# Side-chain replacements in a minibinder against ribosomal protein uS10

The target is the eukaryotic small ribosomal subunit protein uS10.

Target sequence: MAFKDTGKTPVEPEVAIHRIRITLTSRNVKSLEKVCADLIRGAKEKNLKVKGPVRMPTKTLRITTGKTPCGEGSKTWDRFQMRIHKRLIDLHSPSEIVKQITSISIEPGVEVEVTIADA

Starting binder: PKISQRQYMRISERGDELIERLVEEFGLSEDQRYALLERLDDIMTYIAENLLPGYDPNKPLDFEFDYDQ

The predicted pose of the binder on its target:
């Protein structure tokens, strides 16, 4: 017979749980929402405590193009604007699990930044 | 008039809930859903710029989540 908790249950790894904030940005709302949904689904499947997604204000970047010396472009100097949508997700998780979840959820055009909040 | 960051987050959350309900009840397309979500982003951006004290468009907002009481 197995003795003293050996072989009865899987050995639990010694893993620290961190408060982790994931910041997602994209020019494309569809892609951003898809990645957020995938991240939240993955976190809930692993029984992680998750909060969010929190909608952050959209940042508008002005891209000055076509600055010509002839001055004809003065009317169109701020004609191109880029809108950057942003979401935040907070997790309580080991960092290794977060890396797995974010790797699976990566989509072109969505930038993911992971920050450890409690340290 | 001014609002707190907590009220900002609550407004955003209720907007998400409304959009989800509209999609389900009226069978909206995926494209219609994303268009509504983008409009909600516009609304929340206006609210932050005009009603949220201390908002700086050149700095990220630092929201605190209420994990527990």
């Amino acid at each position: 017979m197995a003795f003293k908790d050996t072989g009865k249950t899987p050995v639990e790894p010694e893993v620290a749980i961190h408060r982790i904030r994931i910041t997602l940005t994209s020019r494309n709302v569809k892609s951003l929402e898809k990645v957020c949904a995938d991240l939240i689904r993955g976190a809930k499947e692993k029984n992680l405590k998750v909060k969010g997604p929190v909608r952050m204000p959209t940042k508008t970047l002005r891209i000055t193009t076509g600055k010509t010396p002839c001055g004809e472009g003065s009317k169109t100097w701020d004609r191109f604007q880029m809108r950057i949508h942003k979401r935040l997700i907070d997790l309580h998780s080991p960092s290794e699990i977060v890396k797995q979840i974010t790797s699976i959820s990566i989509e072109p055009g969505v930038e993911v930044e992971v920050t450890i909040a409690d340290a | 008039p001014k609002i707190s960051q907590r009220q900002y987050m609550r407004i955003s959350e209720r907007g998400d809930e409304l959009i989800e309900r509209l999609v389900e009840e009226f069978g909206l397309s995926e494209d219609q859903r994303y268009a509504l979500l983008e409009r909600l982003d516009d609304i929340m951006t206006y609210i932050a710029e005009n009603l949220l004290p201390g908002y700086d468009p050149n700095k990220p907002l630092d929201f605190e989540f209420d994990y527990d009481q």

Nothing here was measured: the structures and the effects on binding are all computed predictions.

## L37Q

With L37Q, predicted binding holds steady. The binder's L37, in helix 2, rests against target E33. Glutamine keeps that contact and adds a hydrogen bond to E33, plus a backbone hydrogen bond with target R55. Meanwhile, binder S12 loses its own hydrogen bond to R55, so gains and losses may cancel. The starting design remains the incumbent, the best design so far.

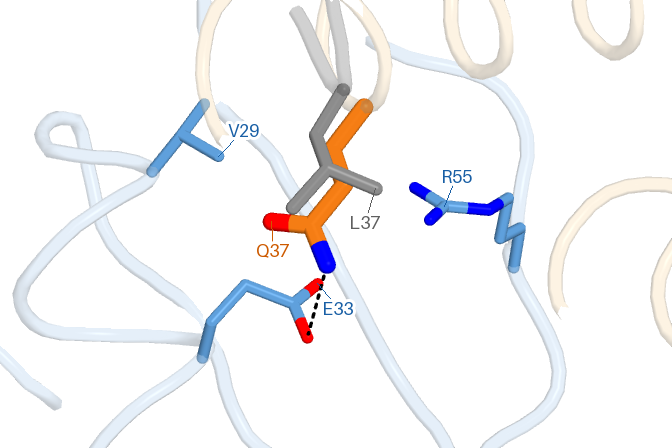
L37Q near target V29, E33 and R55, with the old side chain in gray, the new one in orange and target residues in blue. Dashes in these pictures mark polar contacts in a single prediction; the text follows the consensus of the predictions, so the two can differ.

## Y34D

The expected effect of Y34D on affinity is detrimental. This helix 2 tyrosine lies against target K30 and E33, whereas the short aspartate only grazes K30. Binder E30 picks up a salt bridge to K30, but binder E38 loses one to target R83, and binder R39 no longer sits near that like charge. The likeliest cost is the surface the ring covered. Y34 stays.

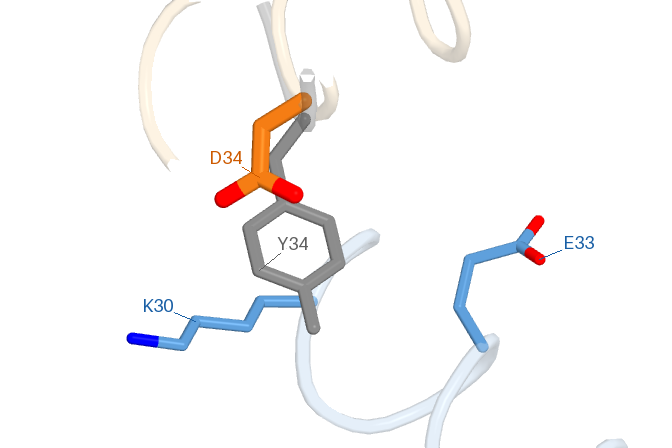
Y34D with target K30 and E33.

## E13D

The short version for E13D: binding is predicted to improve. Neither glutamate nor aspartate at this helix 1 position makes a lasting contact with the target, so the contacts don't explain the gain. The mutant becomes the incumbent.

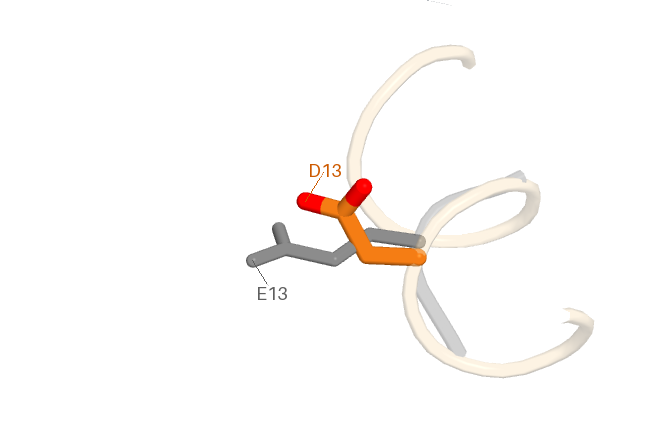
E13D, with no target residue close enough to show.

## Y34D/L40W

Modeling suggests that the Y34D/L40W mutant loses affinity. In helix 2, D34 touches target K30 but gives up the tyrosine's contact with E33, while W40 leans on target R55 just as leucine does. Binder E38 also comes away from target H85. Y34D is already unfavorable alone, so this says little about tryptophan beyond its failure to rescue the design. Neither replacement is kept.

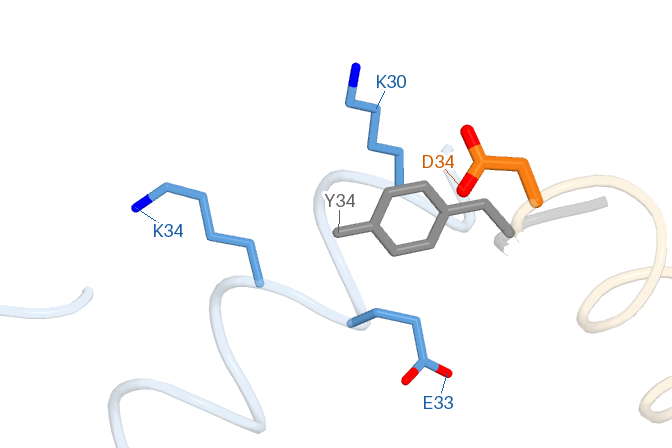
The Y34D replacement in Y34D/L40W, with target K30, E33 and K34.

## E38M/T45E

Predicted binding strength for E38M/T45E is lower than for the incumbent. Both sites are in helix 2. Methionine keeps E38's contact with target V29 but not with H85. E45 still touches target P57 and forms a salt bridge with R83, but lacks the threonine's hydrogen bond to the backbone of target T58. Binder F65 gains contacts with target R19 and I20.

A new salt bridge evidently doesn't guarantee a net gain. Either replacement could be responsible, and both are dropped.

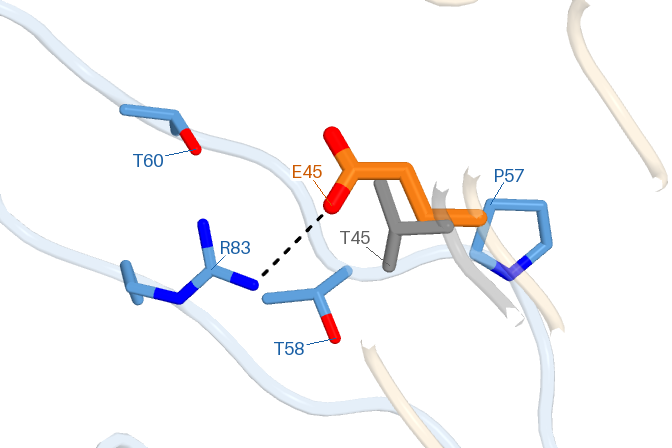
The T45E replacement in E38M/T45E, with target P57, T58, T60 and R83.

## E24K

For E24K, the predicted effect on binding is null. This helix 1 position has no persistent target contact with either charge, which probably explains why the reversal is tolerated. The incumbent is unchanged.

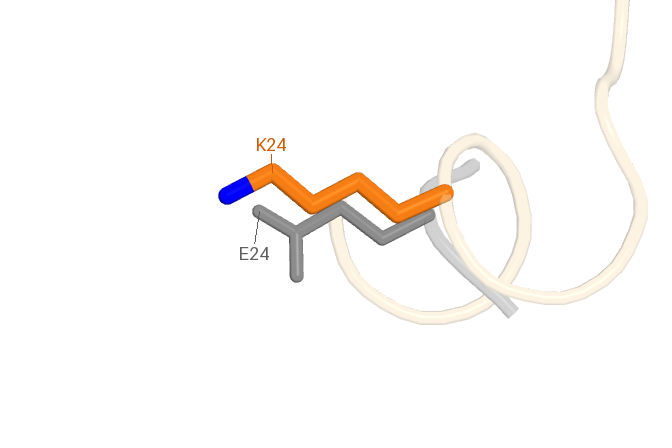
E24K, with no target residue within drawing range.

## E38Q/F63W

With E38Q/F63W, predicted binding weakens. Q38 is uncharged and touches target R83 and H85 instead of V29 and H85. In the binder's C-terminal loop, F63 sits against target V54 and M56 and makes a backbone hydrogen bond with R21. Tryptophan loses all of this and contacts target D90 instead, while binder Y67 comes off target K51.

The larger ring may not fit the nonpolar patch, though the two replacements can't be judged separately. Neither carries forward.

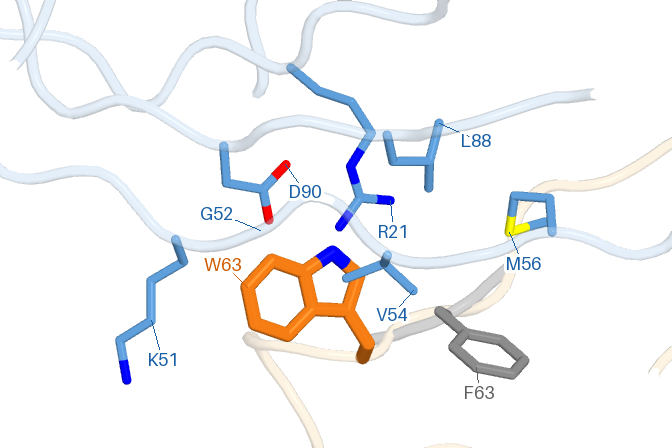
The F63W replacement in E38Q/F63W, with target residues including R21, V54, M56 and D90.

## D16E

No effect on affinity is expected from D16E. Both acids reach from helix 1 to form a salt bridge with target R55. The longer glutamate also comes near the like charge of target E33, and binder E38 gains a contact with target R83. Keeping the bridge seems to be enough here, and the extra length brings no net benefit. D16 stays.

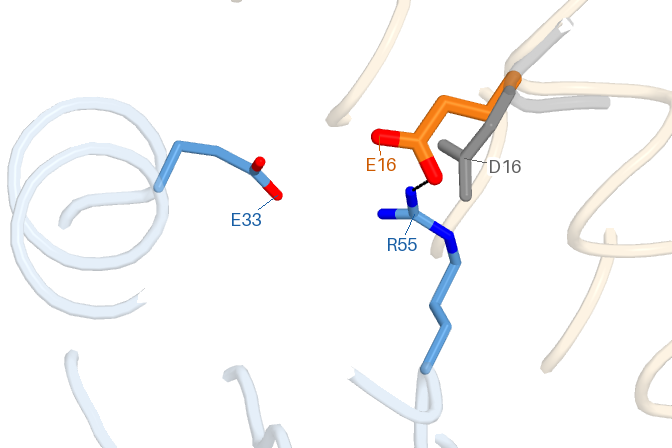
D16E with target E33 and R55.

## Y8I/E38K

The short version for Y8I/E38K: likely worse binding, as modeled. Y8 in helix 1 hydrogen-bonds to the backbone of target R55 and rests on P57. Isoleucine has neither the hydroxyl nor the reach, and loses both contacts. K38 retains target V29 but loses H85, and puts a positive charge near a basic part of the target. Binder T45 gains a hydrogen bond to target T58.

Both replacements are plausible liabilities, and both are dropped. Mutants that replace E38 have fared worse each time, but always with a second replacement present.

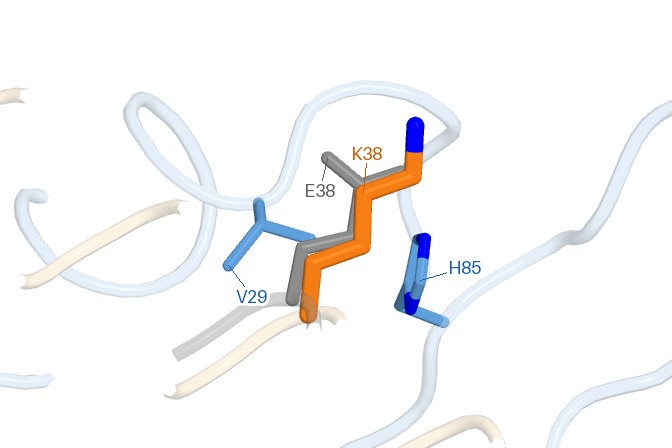
The E38K replacement in Y8I/E38K, with target V29 and H85.

## N58M

Modeling suggests that the binder retains its affinity with N58M. This loop asparagine only brushes target K59, and methionine finds no stable partner. There seems to be little to lose here, and the incumbent stands.

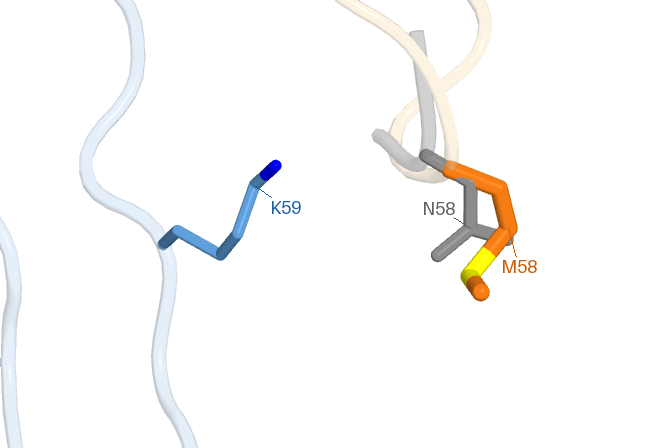
N58M with target K59.

## M9Y/Y67F

Predicted binding strength for M9Y/Y67F is far below the incumbent's. M9 in helix 1 touches target V54, and Y67 in the C-terminal loop lies against target R19, K51, D90 and H92. The mutant can't be placed reliably on the target, so there are no new contacts to compare.

A rigid ring at position 9 might crowd V54, or the hydroxyl at 67 might be needed among those polar neighbors. Both are guesses, and neither replacement is kept.

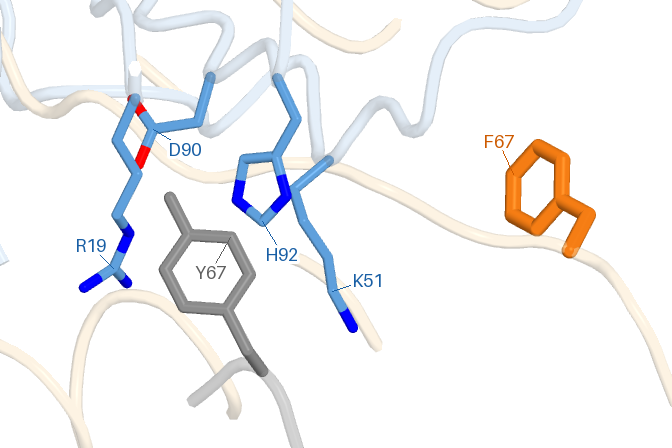
The Y67F replacement in M9Y/Y67F, laid onto the earlier design's pose, with target R19, K51, D90 and H92.

## D16Q

For D16Q, the predicted effect on binding is strongly unfavorable. The neutral amide cannot reproduce D16's salt bridge to target R55, and no trustworthy bound arrangement emerges for the mutant. The comparison with D16E is useful: glutamate is about the size of glutamine and is tolerated, which points to the negative charge as the thing that matters. D16 stays.

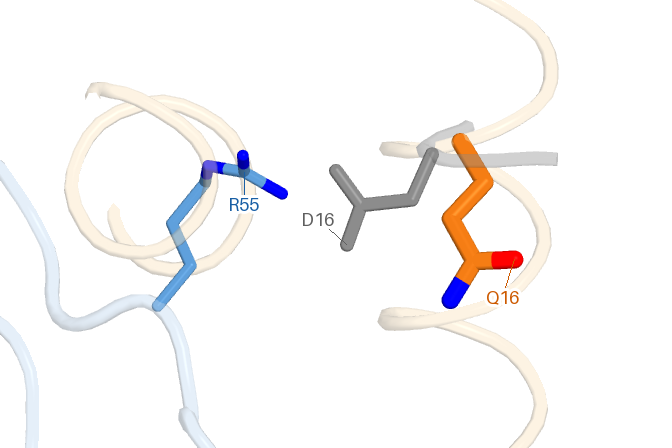
D16Q laid onto the earlier design's pose, with target R55.

## L61K

With L61K, predicted binding holds about level. The loop residue L61 sits against target M56 and P57, whereas lysine makes no consistent target contact. You might expect a penalty for losing that hydrophobic packing, and the contacts don't explain why none appears. The incumbent keeps L61.

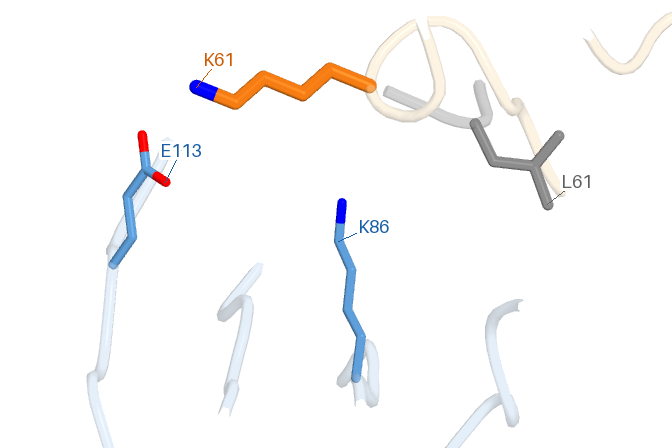
L61K, with the old binder laid onto the new pose, near target K86 and E113.

## M44H

The expected effect of M44H on affinity is detrimental. Both side chains lie against target R55 from helix 2, so the difference isn't a matter of partners. A flexible, nonpolar methionine may fit along the arginine better than a stiff, polar imidazole does. M44 stays.

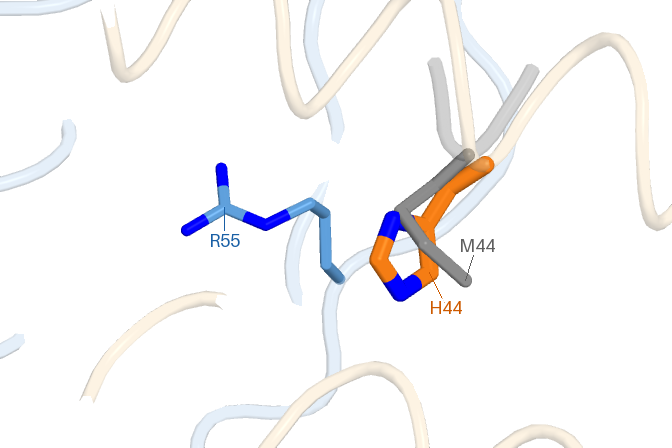
M44H with target R55.

## M9A/L61I

The short version for M9A/L61I: likely better binding, as modeled. Alanine in helix 1 still reaches target V54, and isoleucine keeps the loop's contacts with target M56 and P57. The additions come farther along the binder, where E64 gains a backbone hydrogen bond with target R21 and F65 gains contacts with target R19 and I20.

The C-terminal loop may be settling more closely against the target's strand, but neither replacement can be credited alone. Both go into the new incumbent.

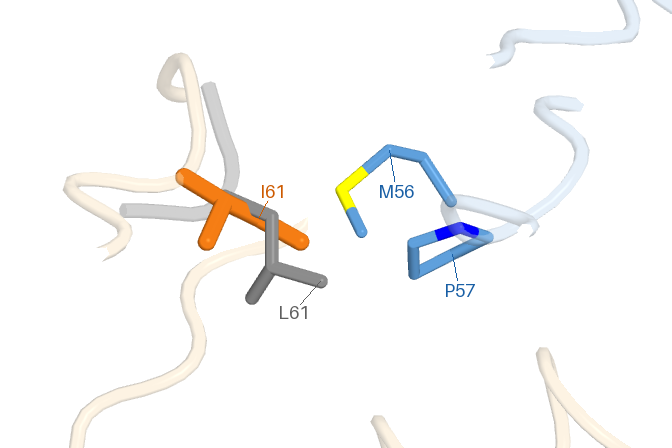
The L61I replacement in M9A/L61I, with target M56 and P57.

## Y55S

Modeling suggests that Y55S costs the binder affinity. The binder's loop residue Y55 rests on target P57, and aromatic rings generally pair well with proline. Serine is too short to keep that contact, which is the probable cause of the loss. Y55 stays.

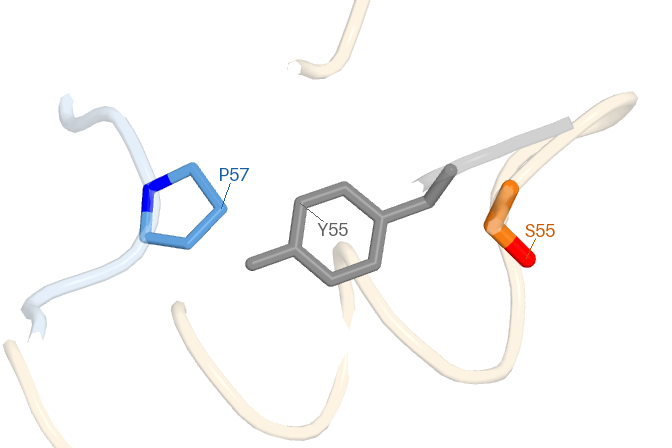
Y55S with target P57.

## L37K

Predicted binding strength for L37K is lower than for the incumbent. Lysine turns the helix 2 contact with target E33 into a salt bridge, but also brings a positive charge close to target R55. Farther away, binder E64 loses its backbone hydrogen bond with target R21, and binder F65 comes off I20 and R21.

Since neutral glutamine is tolerated here, the problem looks more like charge than polarity. L37 stays.

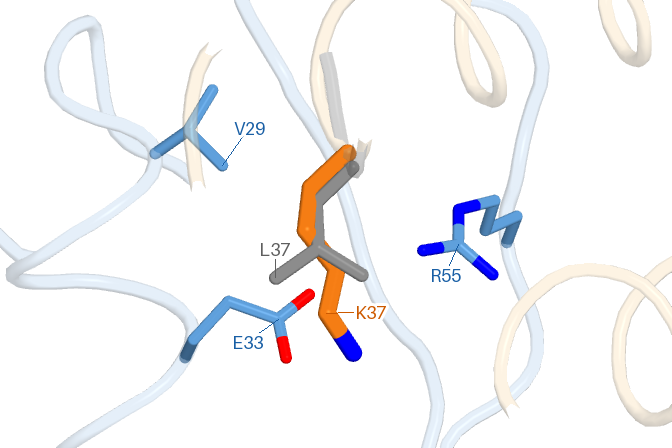
L37K with target V29, E33 and R55.

## I47V

For I47V, the predicted effect on binding is favorable. Neither side chain at this helix 2 position has a sustained target contact. Removing a methyl group might adjust the binder's own packing, but the interface contacts offer no explanation. The mutant becomes the incumbent.

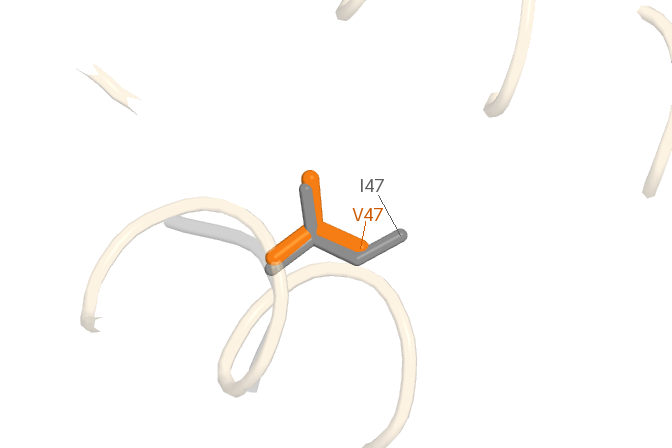
I47V, with no target residue near enough to appear.

## E64W

With E64W, predicted binding weakens sharply. E64 in the C-terminal loop contributes a backbone hydrogen bond with target R21. Tryptophan loses that bond and spreads over target R19, R21, D90 and A117. Binder F65 comes off target I20, binder Y8 comes off V54, and binder S12 loses its hydrogen bond to the R55 backbone.

The bulky ring seems to win its contacts by disturbing the fit of both the loop and helix 1. E64 stays.

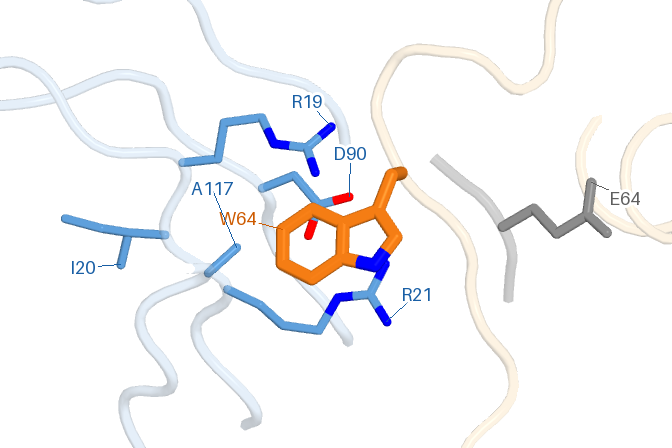
E64W, with the old binder laid onto the new pose, near target R19, I20, R21, D90 and A117.

## The best design and what uS10 favors

The best design overall is M9A/E13D/I47V/L61I. It is predicted to bind far better than the starting design, with a confidently modeled interface.

Final binder: PKISQRQYARISDRGDELIERLVEEFGLSEDQRYALLERLDDIMTYVAENLLPGYDPNKPIDFEFDYDQ

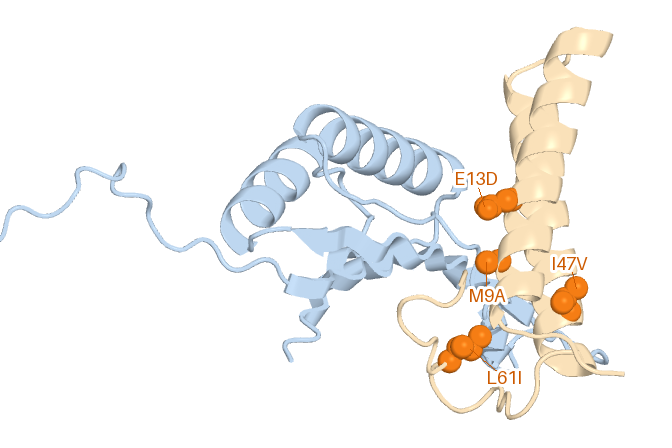
The whole final complex, with the target in pale blue, the binder in pale orange and side chains that differ from the start as orange spheres.

The predictions favor a binder that surrounds target R55. Binder D16 and D41 form salt bridges with it, L40 and M44 lie along it, and Y8 and S12 hydrogen-bond to its backbone. Position 16 wants an acid of either length, and position 44 prefers methionine to histidine. More acids meet the neighboring basic residues: binder D41 pairs with target R87, and binder E38 and D42 with R83. The evidence for E38 comes only from double mutants, and D41 and D42 were never varied.

Aromatic and nonpolar side chains supply much of the rest. Binder Y34 covers target K30 and E33, and position 37 accepts leucine or glutamine beside E33. Binder T45, A48, Y55 and I61 gather around target P57, although position 61 is forgiving. Alanine is enough at position 9, against target V54. In the C-terminal loop, binder F63 and E64 make backbone hydrogen bonds with target R21, F63 touches M56 and L88, and F65 lies across R19, I20 and R21. Away from direct contact, D13 and V47 are favored for reasons that remain unclear.

The predictions argue against neutralizing position 16, placing lysine at 37 near target R55, swapping the tyrosines at 34 and 55 for small polar residues, and putting tryptophan at 64 or possibly 63.